Student: The target is the phosphatase domain of Arabidopsis thaliana protein-tyrosine-phosphatase MKP1.

Target sequence: ECSKVADHIYVGGDAVAKDKSILKNNGITHILNCVGFICPEYFKSDFCYRSLWLQDSPSEDITSILYDVFDYFEDVREQSGRIFVHCCQGVSRSTSLVIAYLMWREGQSFDDAFQYVKSARGIADPNMGFACQLLQCQKRVHA

Starting antibody Fv, numbered sequentially along each chain: VH: QVQLVQSGAEVKKPGSSVKVSCKASGGTSTAYAIHWVRQAPGQGLEWIGRIRPFSGKTNYNQKFKGRATITADKSTSTAYMELSSLRSEDTAVYYCARLEIKEDELSDYWGQGTLVTVSS VL: QIQLTQSPSSLSASVGDRVTITCSASSSSNSLYWYQQKPGKAPKAWIYYISRLQSGVPSRFSGSGSGTDYTLTISSLQPEDFATYYCQQLYNYLSTFGGGTKVEIK

Co-folded model of the target and the binder:
């Protein structure tokens, strides 16, 4: 299940991350691996990788990395690239980063960005800590 | 409509510094990178570096690392490029540019250029 | 550091000629841009994402790329096409320009 959740951004789990043909068929050029401590960079010669080490825990701080992630998404867009963002299941960590991006890039509220991502990927379900963090940073990313 | 307006021409002595400004009007998004490009008389385009205003993140052409400093002031929608230790070969027109990619369509905006003359 | 080699550095051609300008990059990417610049003016984006024409660019212009080699082609050169053309690549937050190709009409 490789879901297109924004203009150049795709989300999925580890099952998609290790399937080169699905990635190629979707035109993926870049991979953001949210779980570098679990999933390796399966196809280093085919895709540009960046890895993060995020726990799916309410106590994991995602707000400290958001501006770096946004800058990376924009850099990939400027390269005419398509980025696949994954964690283990494509439910919480990866979808939270995309929701934050839509809040910043499109000026959407957390609720509107979440609904947009969920309409594209029905299993999207940020953990309560991530949801709380995104609600708390809404004014900052809207500035 | 987006417009980039640069500061006026400057004449500088070798060894000094110059700071060129680039003010955006008509569109104040901080998401788009501001690039600095120069062109010496009769020569080609040379990329100096860029800044993404929302994060303040900068990247530089290695040739200018240590001499060029790019900054942005989000409150005034103005980017700056400062070049230190000027030499005669730094005489050029300096441009700021913003490439906006939205829904796979490109809009490019260029400042009018700032002539910096370094004379001994 | 990004490497971008453009050729030829200049050319003279007659109205109606087919003109091809090449650009060779150190890495393959869809981020290859072409700019047109006329004397005394800022550059203008002409072709982006290798082959997509900017709004208002005549259909006689085309762009293509294979691997790390990219071309700008003018199918039938017109007097208004006198300009210098630059390729540019954006890669990993960095950018570089090719050396430029000056197109002169005979």
């Amino acid at each position: 299940e490789c879901s297109k959740v924004a203009d150049h951004i795709y989300v999925g789990g580890d099952a998609v991350a290790k399937d080169k043909s699905i990635l190629k068929n979707n035109g993926i050029t870049h991979i953001l691996n949210c779980v570098g401590f679990i999933c390796p960079e399966y196809f280093k010669s085919d895709f540009c990788y960046r890895s993060l080490w995020l726990q799916d825990s309410p106590s994991e701080d995602i707000t400290s990395i958001l501006y770096d992630v946004f800058d990376y998404f924009e850099d990939v867009r400027e390269q005419s690239g398509r980025i696949f963002v994954h964690c283990c299941q494509g439910v919480s960590r990866s979808t939270s980063l995309v929701i934050a991006y839509l809040m910043w890039r499109e000026g959407q509220s957390f609720d509107d960005a979440f609904q947009y991502v969920k309409s594209a990927r029905g299993i999207a379900d940020p953990n309560m800590g991530f949801a709380c963090q995104l609600l708390q940073c809404q004014k900052r990313v809207h500035a | 409509q987006v417009q980039l307006v640069q500061s006026g021409a400057e004449v500088k002595k070798p060894g000094s510094s110059v700071k060129v400004s680039c003010k955006a009007s008509g569109g104040t998004s901080t998401a788009y990178a501001i690039h600095w490009v120069r062109q010496a008389p009769g020569q080609g385009l040379e990329w100096i570096g860029r800044i993404r205003p929302f994060s303040g993140k900068t990247n530089y052409n290695q040739k200018f690392k240590g001499r060029a400093t790019i900054t942005a002031d989000k409150s005034t929608s103005t980017a700056y490029m400062e070049l230190s230790s000027l030499r005669s070969e730094d005489t050029a027109v300096y441009y700021c540019a913003r490439l906006e990619i939205k829904e796979d369509e490109l809009s490019d905006y260029w400042g009018q250029g700032t002539l910096v003359t370094v004379s001994s | 550091q990004i490497q971008l080699t453009q050729s030829p550095s200049s050319l003279s051609a007659s109205v109606g000629d087919r003109v091809t300008i090449t650009c060779s990059a150190s890495s393959s990417s869809n981020s290859l841009y072409w700019y047109q610049q006329k004397p005394g003016k800022a550059p203008k984006a002409w072709i982006y994402y290798i082959s997509r024409l900017q709004s208002g660019v005549p259909s006689r212009f085309s762009g293509s790329g294979s691997g790390t080699d990219y071309t700008l082609t003018i199918s039938s050169l017109q007097p208004e096409d006198f300009a210098t053309y630059y390729c540019q690549q954006l890669y990993n937050y960095l950018s570089t320009f090719g050396g430029g190709t000056k197109v002169e009409i005979k």

Tutor: Every structure and binding effect discussed here is computed rather than measured.

Student: With light-chain N92I, would the complex be more or less stable?

Tutor: Less stable, by prediction. Asparagine only grazes target D75 and Q79, while isoleucine presses against them, and light-chain Y49 loses its hydrogen bond to the target R77 backbone. A greasy side chain probably suits this polar patch poorly. The starting design remains the incumbent.

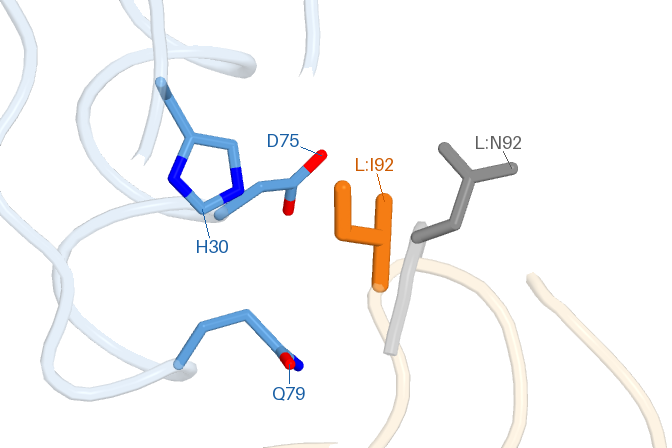
Light-chain N92I near target D75 and Q79, with the old side chain gray, the new one orange and target residues blue. In every panel, a dashed line is a polar contact in that particular model; the description keeps to bonds found in a majority of the models.

Student: Is heavy-chain K57L an upgrade?

Tutor: No, a predicted downgrade. Leucine still touches target D71 but cannot keep lysine's salt bridge to it. That loss apparently outweighs removing a positive charge from beside target R50.

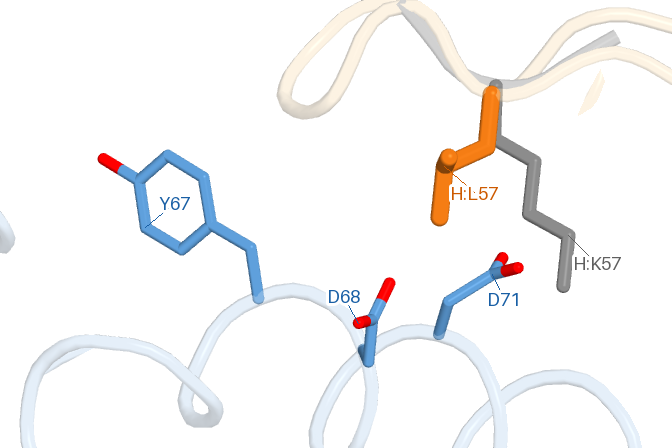
Heavy-chain K57L with target Y67, D68 and D71.

Student: Does light-chain L90F damage the interface?

Tutor: No, it is predicted to benefit binding, and becomes the incumbent. Leucine hardly reaches target E78 and Q79, whereas phenylalanine rests against E78, perhaps filling spare room. Heavy-chain I101 also gains a hydrogen bond from its backbone to target R105.

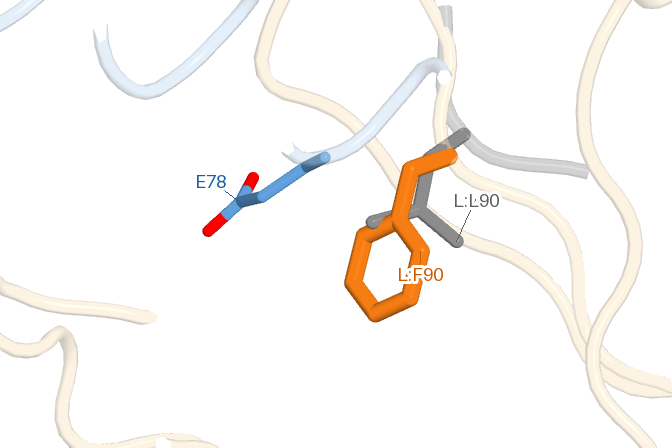
Light-chain L90F beside target E78.

Student: What would you expect heavy-chain R52Y to do to binding strength?

Tutor: Weaken it, the prediction says. Arginine forms salt bridges with target D71 and E78 and touches E74; tyrosine merely lies against D71. This acidic cluster seems to want a positive charge.

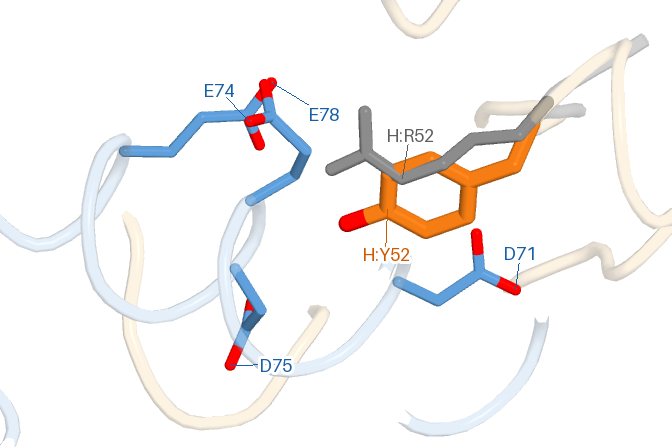
Heavy-chain R52Y among target D71, E74, D75 and E78.

Student: Which way does binding move with heavy-chain A31V + light-chain N92S + light-chain S95A?

Tutor: Upward, as modelled, so all three enter the incumbent. Valine keeps alanine's contact with target W104 and adds R105. Serine 92, like asparagine, skims target D75 and Q79, and position 95 has no lasting contact either way. Valine's added packing is a plausible cause, but this round cannot separate the replacements.

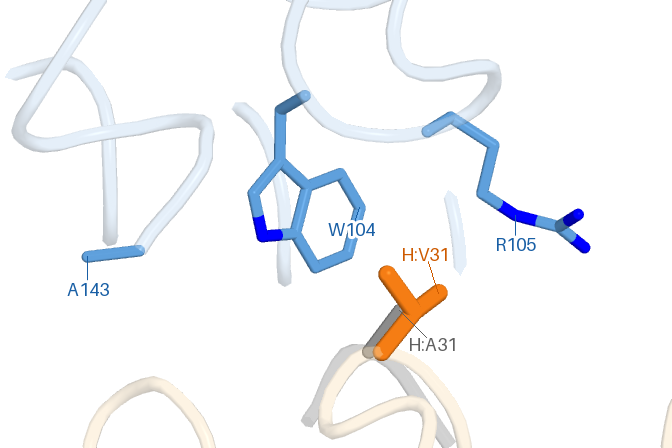
Heavy-chain A31V with target W104, R105 and A143.

Student: Might heavy-chain T30S bind more poorly?

Tutor: Yes, much poorer binding is expected. Threonine brushes target A143 and serine brushes H142, which hardly explains so large a drop. The effect may be indirect: heavy-chain R52, F54 and I101 lose their packing against target W104, V141 and E78, respectively.

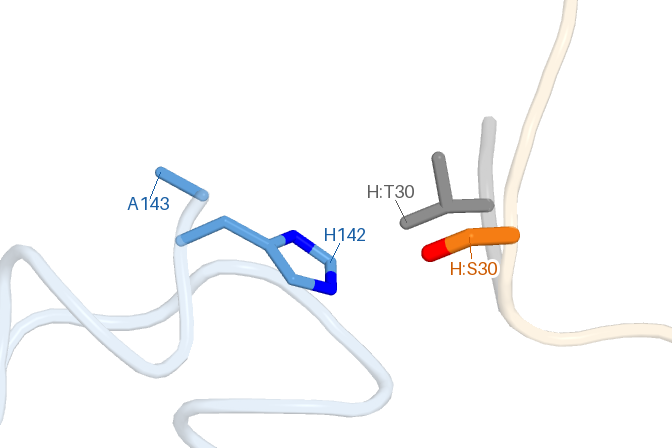
Heavy-chain T30S near target H142 and A143.

Student: Would heavy-chain I101G + light-chain S31Y + light-chain F90E make the complex more or less stable?

Tutor: Far less stable, by prediction. In the incumbent, the isoleucine lies against target R77 and E78, the serine against Q79 and the phenylalanine against E78. The variant cannot be placed reliably, so lost packing and repulsion from E78 are only guesses.

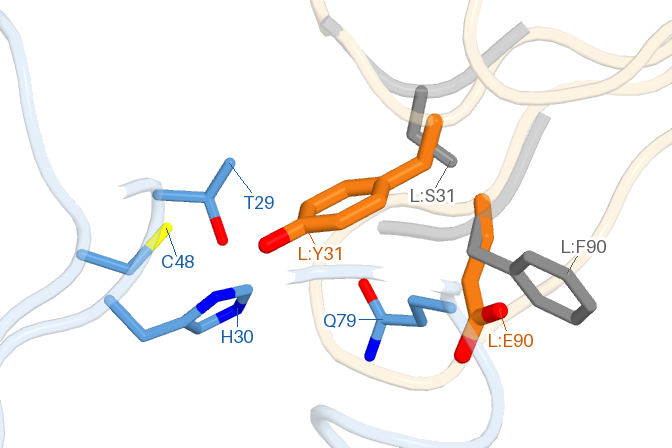
Light-chain S31Y + F90E near target T29, H30, C48 and Q79, with the old binder overlaid on the new pose.

Student: Is heavy-chain E105S an upgrade?

Tutor: Yes, a slight predicted upgrade, and it is carried forward. Neither residue steadily touches the target. Nearby, heavy-chain E103 takes over from D104 beside target D7 and packs against it, so the loop may settle a little differently.

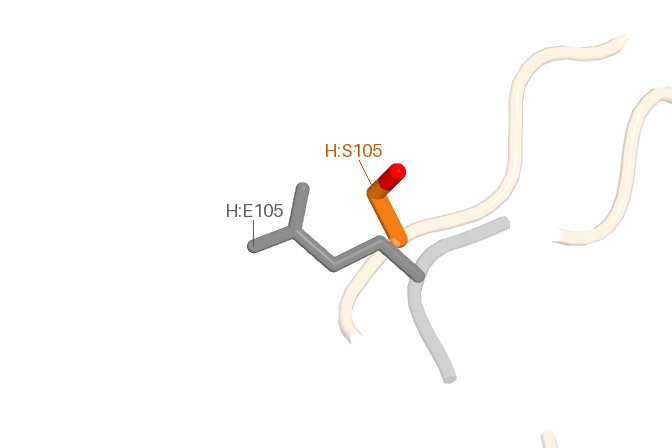
Heavy-chain E105S, with no target residue close enough to draw.

Student: Does heavy-chain V31A + light-chain N30R + light-chain L94T damage the interface?

Tutor: Yes, predicted binding suffers. Alanine keeps target W104 but loses R105. Arginine, replacing a loosely touching asparagine, meets target T29 and hydrogen-bonds to the S80 backbone, while position 94 stays disengaged. Losing valine may be the cost, though it is not isolated here.

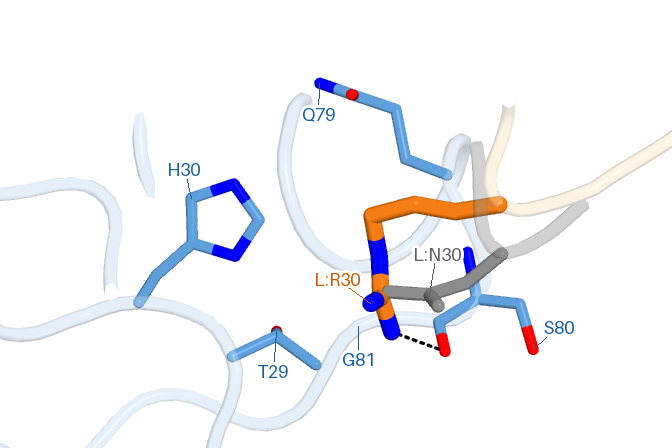
Light-chain N30R with target T29, Q79 and S80.

Student: What would light-chain N30R alone do to binding strength?

Tutor: Probably nothing, according to the prediction, so the incumbent stays. Both residues only skim target Q79 and S80. That points toward the other replacements as the source of the previous round's loss.

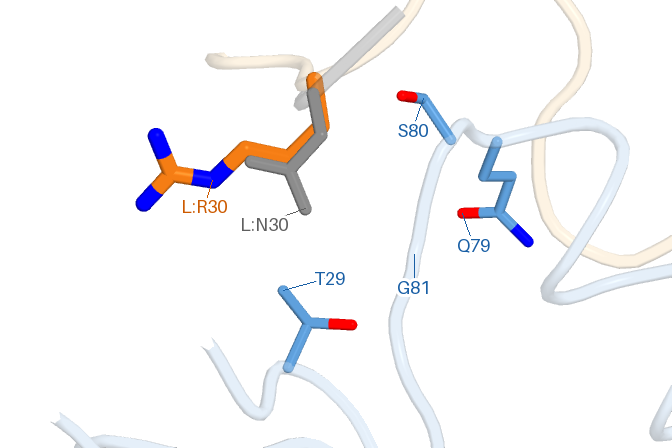
Light-chain N30R near target T29, Q79, S80 and G81.

Student: In which direction does heavy-chain R52G move binding?

Tutor: Downward: computed binding deteriorates. Glycine gives up the salt bridge to target D71 and the packing against E74 and W104, leaving a faint touch on D71. Both charge and reach probably matter.

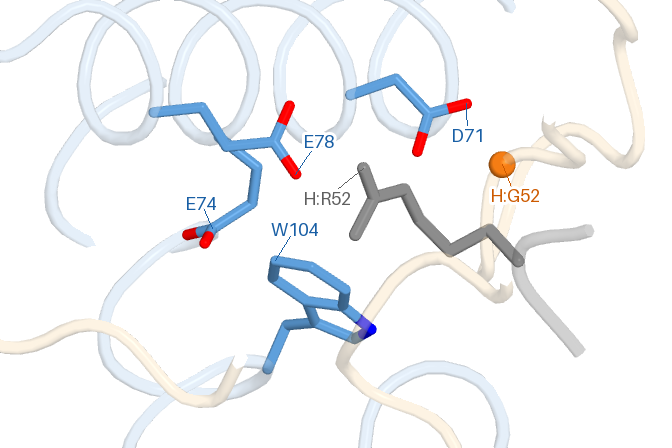
Heavy-chain R52G with target D71, E74, E78 and W104.

Student: Might light-chain N30R + F90E + Y93R bind more poorly?

Tutor: Yes, poorer binding is expected. Arginine 30 hydrogen-bonds to target S80, but glutamate 90 puts a negative charge beside target E78, where the ring sat. Arginine 93 forms a salt bridge with target D75, sacrificing tyrosine's hydrogen bond to target R50 and its packing across D71, Y72 and D75. Either aromatic loss could be responsible.

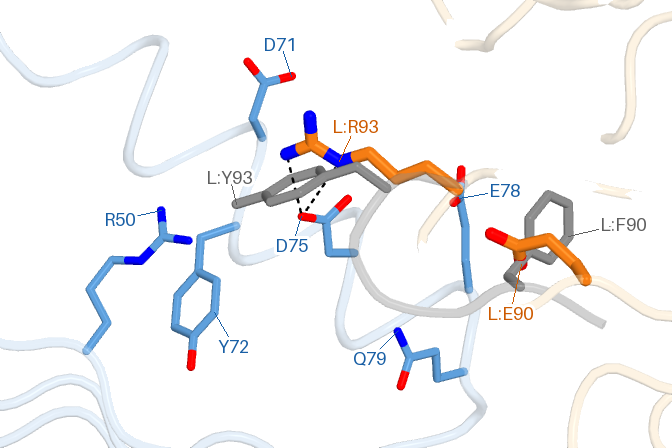
Light-chain Y93R + F90E with target R50, D71, Y72, D75 and E78.

Student: With light-chain F90L, would the complex be more or less stable?

Tutor: Much less stable, as modelled. Both residues lie against target E78, so the contacts do not explain the size of the loss. Still, the preference for phenylalanine now holds in both directions, suggesting that its broad ring fits better.

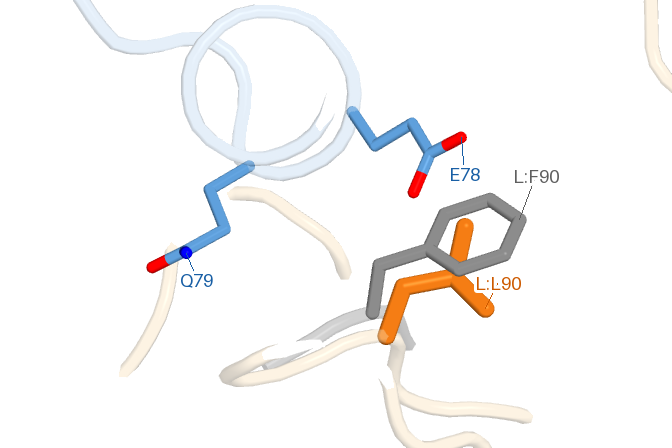
Light-chain F90L beside target E78 and Q79.

Student: Is heavy-chain R52M an upgrade?

Tutor: No, a computed downgrade. Methionine touches target D71 and D75, but arginine's salt bridge to D71 disappears and the binder shifts position. Length without charge appears insufficient.

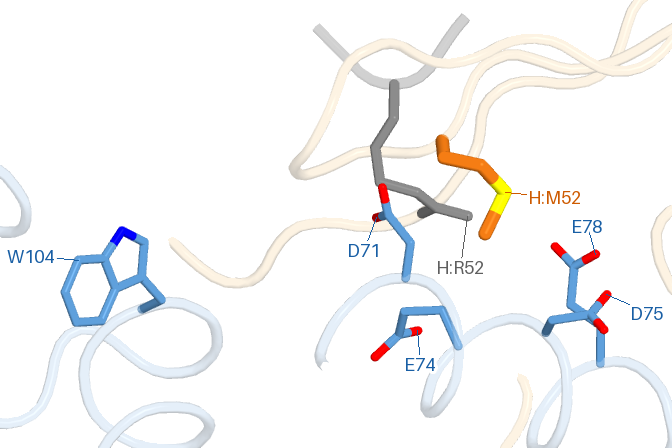
Heavy-chain R52M among target D71, E74, D75 and W104.

Student: Does heavy-chain E103N harm the interface?

Tutor: Yes, binding is expected to suffer. Glutamate forms a salt bridge with target K4, and its backbone hydrogen-bonds to target D7; asparagine holds no lasting contact. Those interactions seem worth the nearness of D7's like charge.

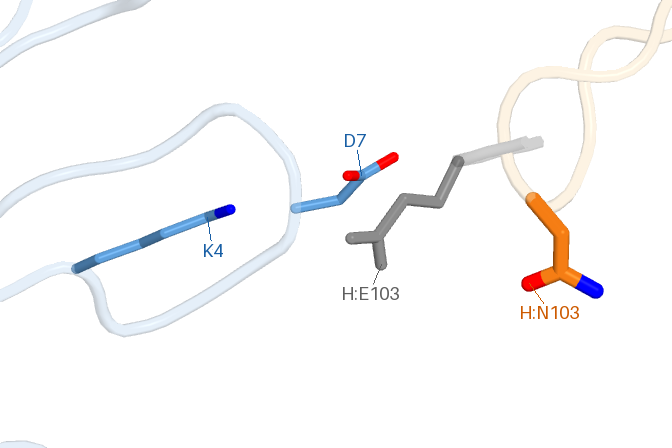
Heavy-chain E103N with target K4 and D7.

Student: What, if anything, would heavy-chain F54Y do to binding strength?

Tutor: Probably nothing, by prediction, and the incumbent stands. Both rings lie against target Y67 and W104. Tyrosine adds a hydrogen bond to target D71 but loses contact with V141, perhaps an even trade.

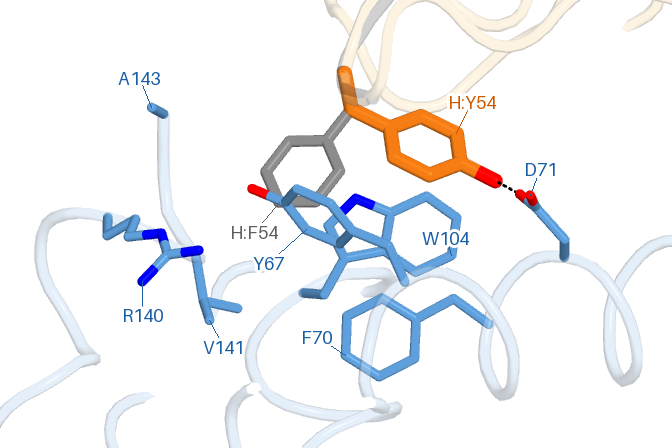
Heavy-chain F54Y with target Y67, D71, W104 and V141.

Student: Which way does binding go with heavy-chain R52W?

Tutor: Sharply downward, in the prediction. No trustworthy pose emerges, so the new contacts are unknown. Tryptophan cannot reproduce arginine's salt bridge to target D71, and may be too bulky beside E74 and W104.

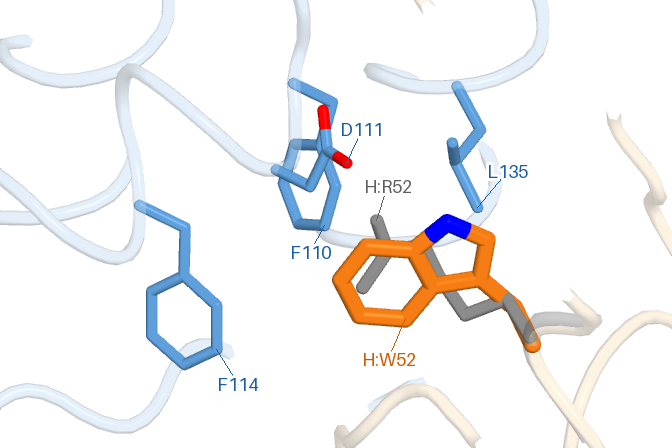
Heavy-chain R52W near target F110, D111, F114 and L135, with the old binder overlaid on the new pose.

Student: Might heavy-chain V31S bind more poorly?

Tutor: Yes, far poorer binding is expected. Serine still touches target W104 but exchanges valine's packing against R105 for a hydrogen bond. Heavy-chain R52 and F54 also lose target W104 and V141, respectively. Nonpolar bulk seems more useful here than a hydroxyl.

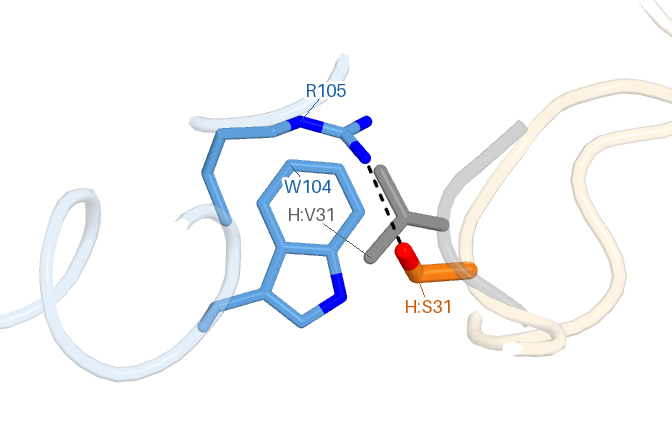
Heavy-chain V31S beside target W104 and R105.

Student: Which design is best overall?

Tutor: The incumbent carrying heavy-chain A31V + E105S and light-chain L90F + N92S + S95A. It is predicted to bind far better than the start, with a confidently modelled interface.

Its sequence: VH: QVQLVQSGAEVKKPGSSVKVSCKASGGTSTVYAIHWVRQAPGQGLEWIGRIRPFSGKTNYNQKFKGRATITADKSTSTAYMELSSLRSEDTAVYYCARLEIKEDSLSDYWGQGTLVTVSS VL: QIQLTQSPSSLSASVGDRVTITCSASSSSNSLYWYQQKPGKAPKAWIYYISRLQSGVPSRFSGSGSGTDYTLTISSLQPEDFATYYCQQFYSYLATFGGGTKVEIK

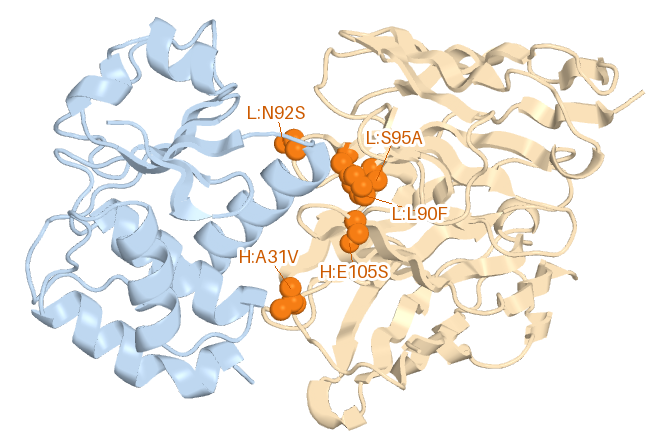
The whole final complex, with the target pale blue, the binder pale orange and side chains that differ from the start as orange spheres.

Student: What does this target want from a binder?

Tutor: The predictions favor positive charge facing the target's acidic helix around D68 and D71, from heavy-chain R52 and K57, and negative charge at heavy-chain 103, facing target K4. They also favor close packing: phenylalanine at light-chain 90 against target E78, valine at heavy-chain 31 against target W104 and R105, and either phenylalanine or tyrosine at heavy-chain 54. Heavy-chain I101 and light-chain Y93 look worth keeping, though neither is replaced alone.

They disfavor uncharged replacements at heavy-chain 52, leucine at heavy-chain 57, serine at heavy-chain 30 or 31, leucine at light-chain 90 and isoleucine at light-chain 92. Glutamate facing target E78 is also suspect, although it appears only in combinations. Where a new hydrogen bond comes at the expense of packing, predicted binding at best breaks even.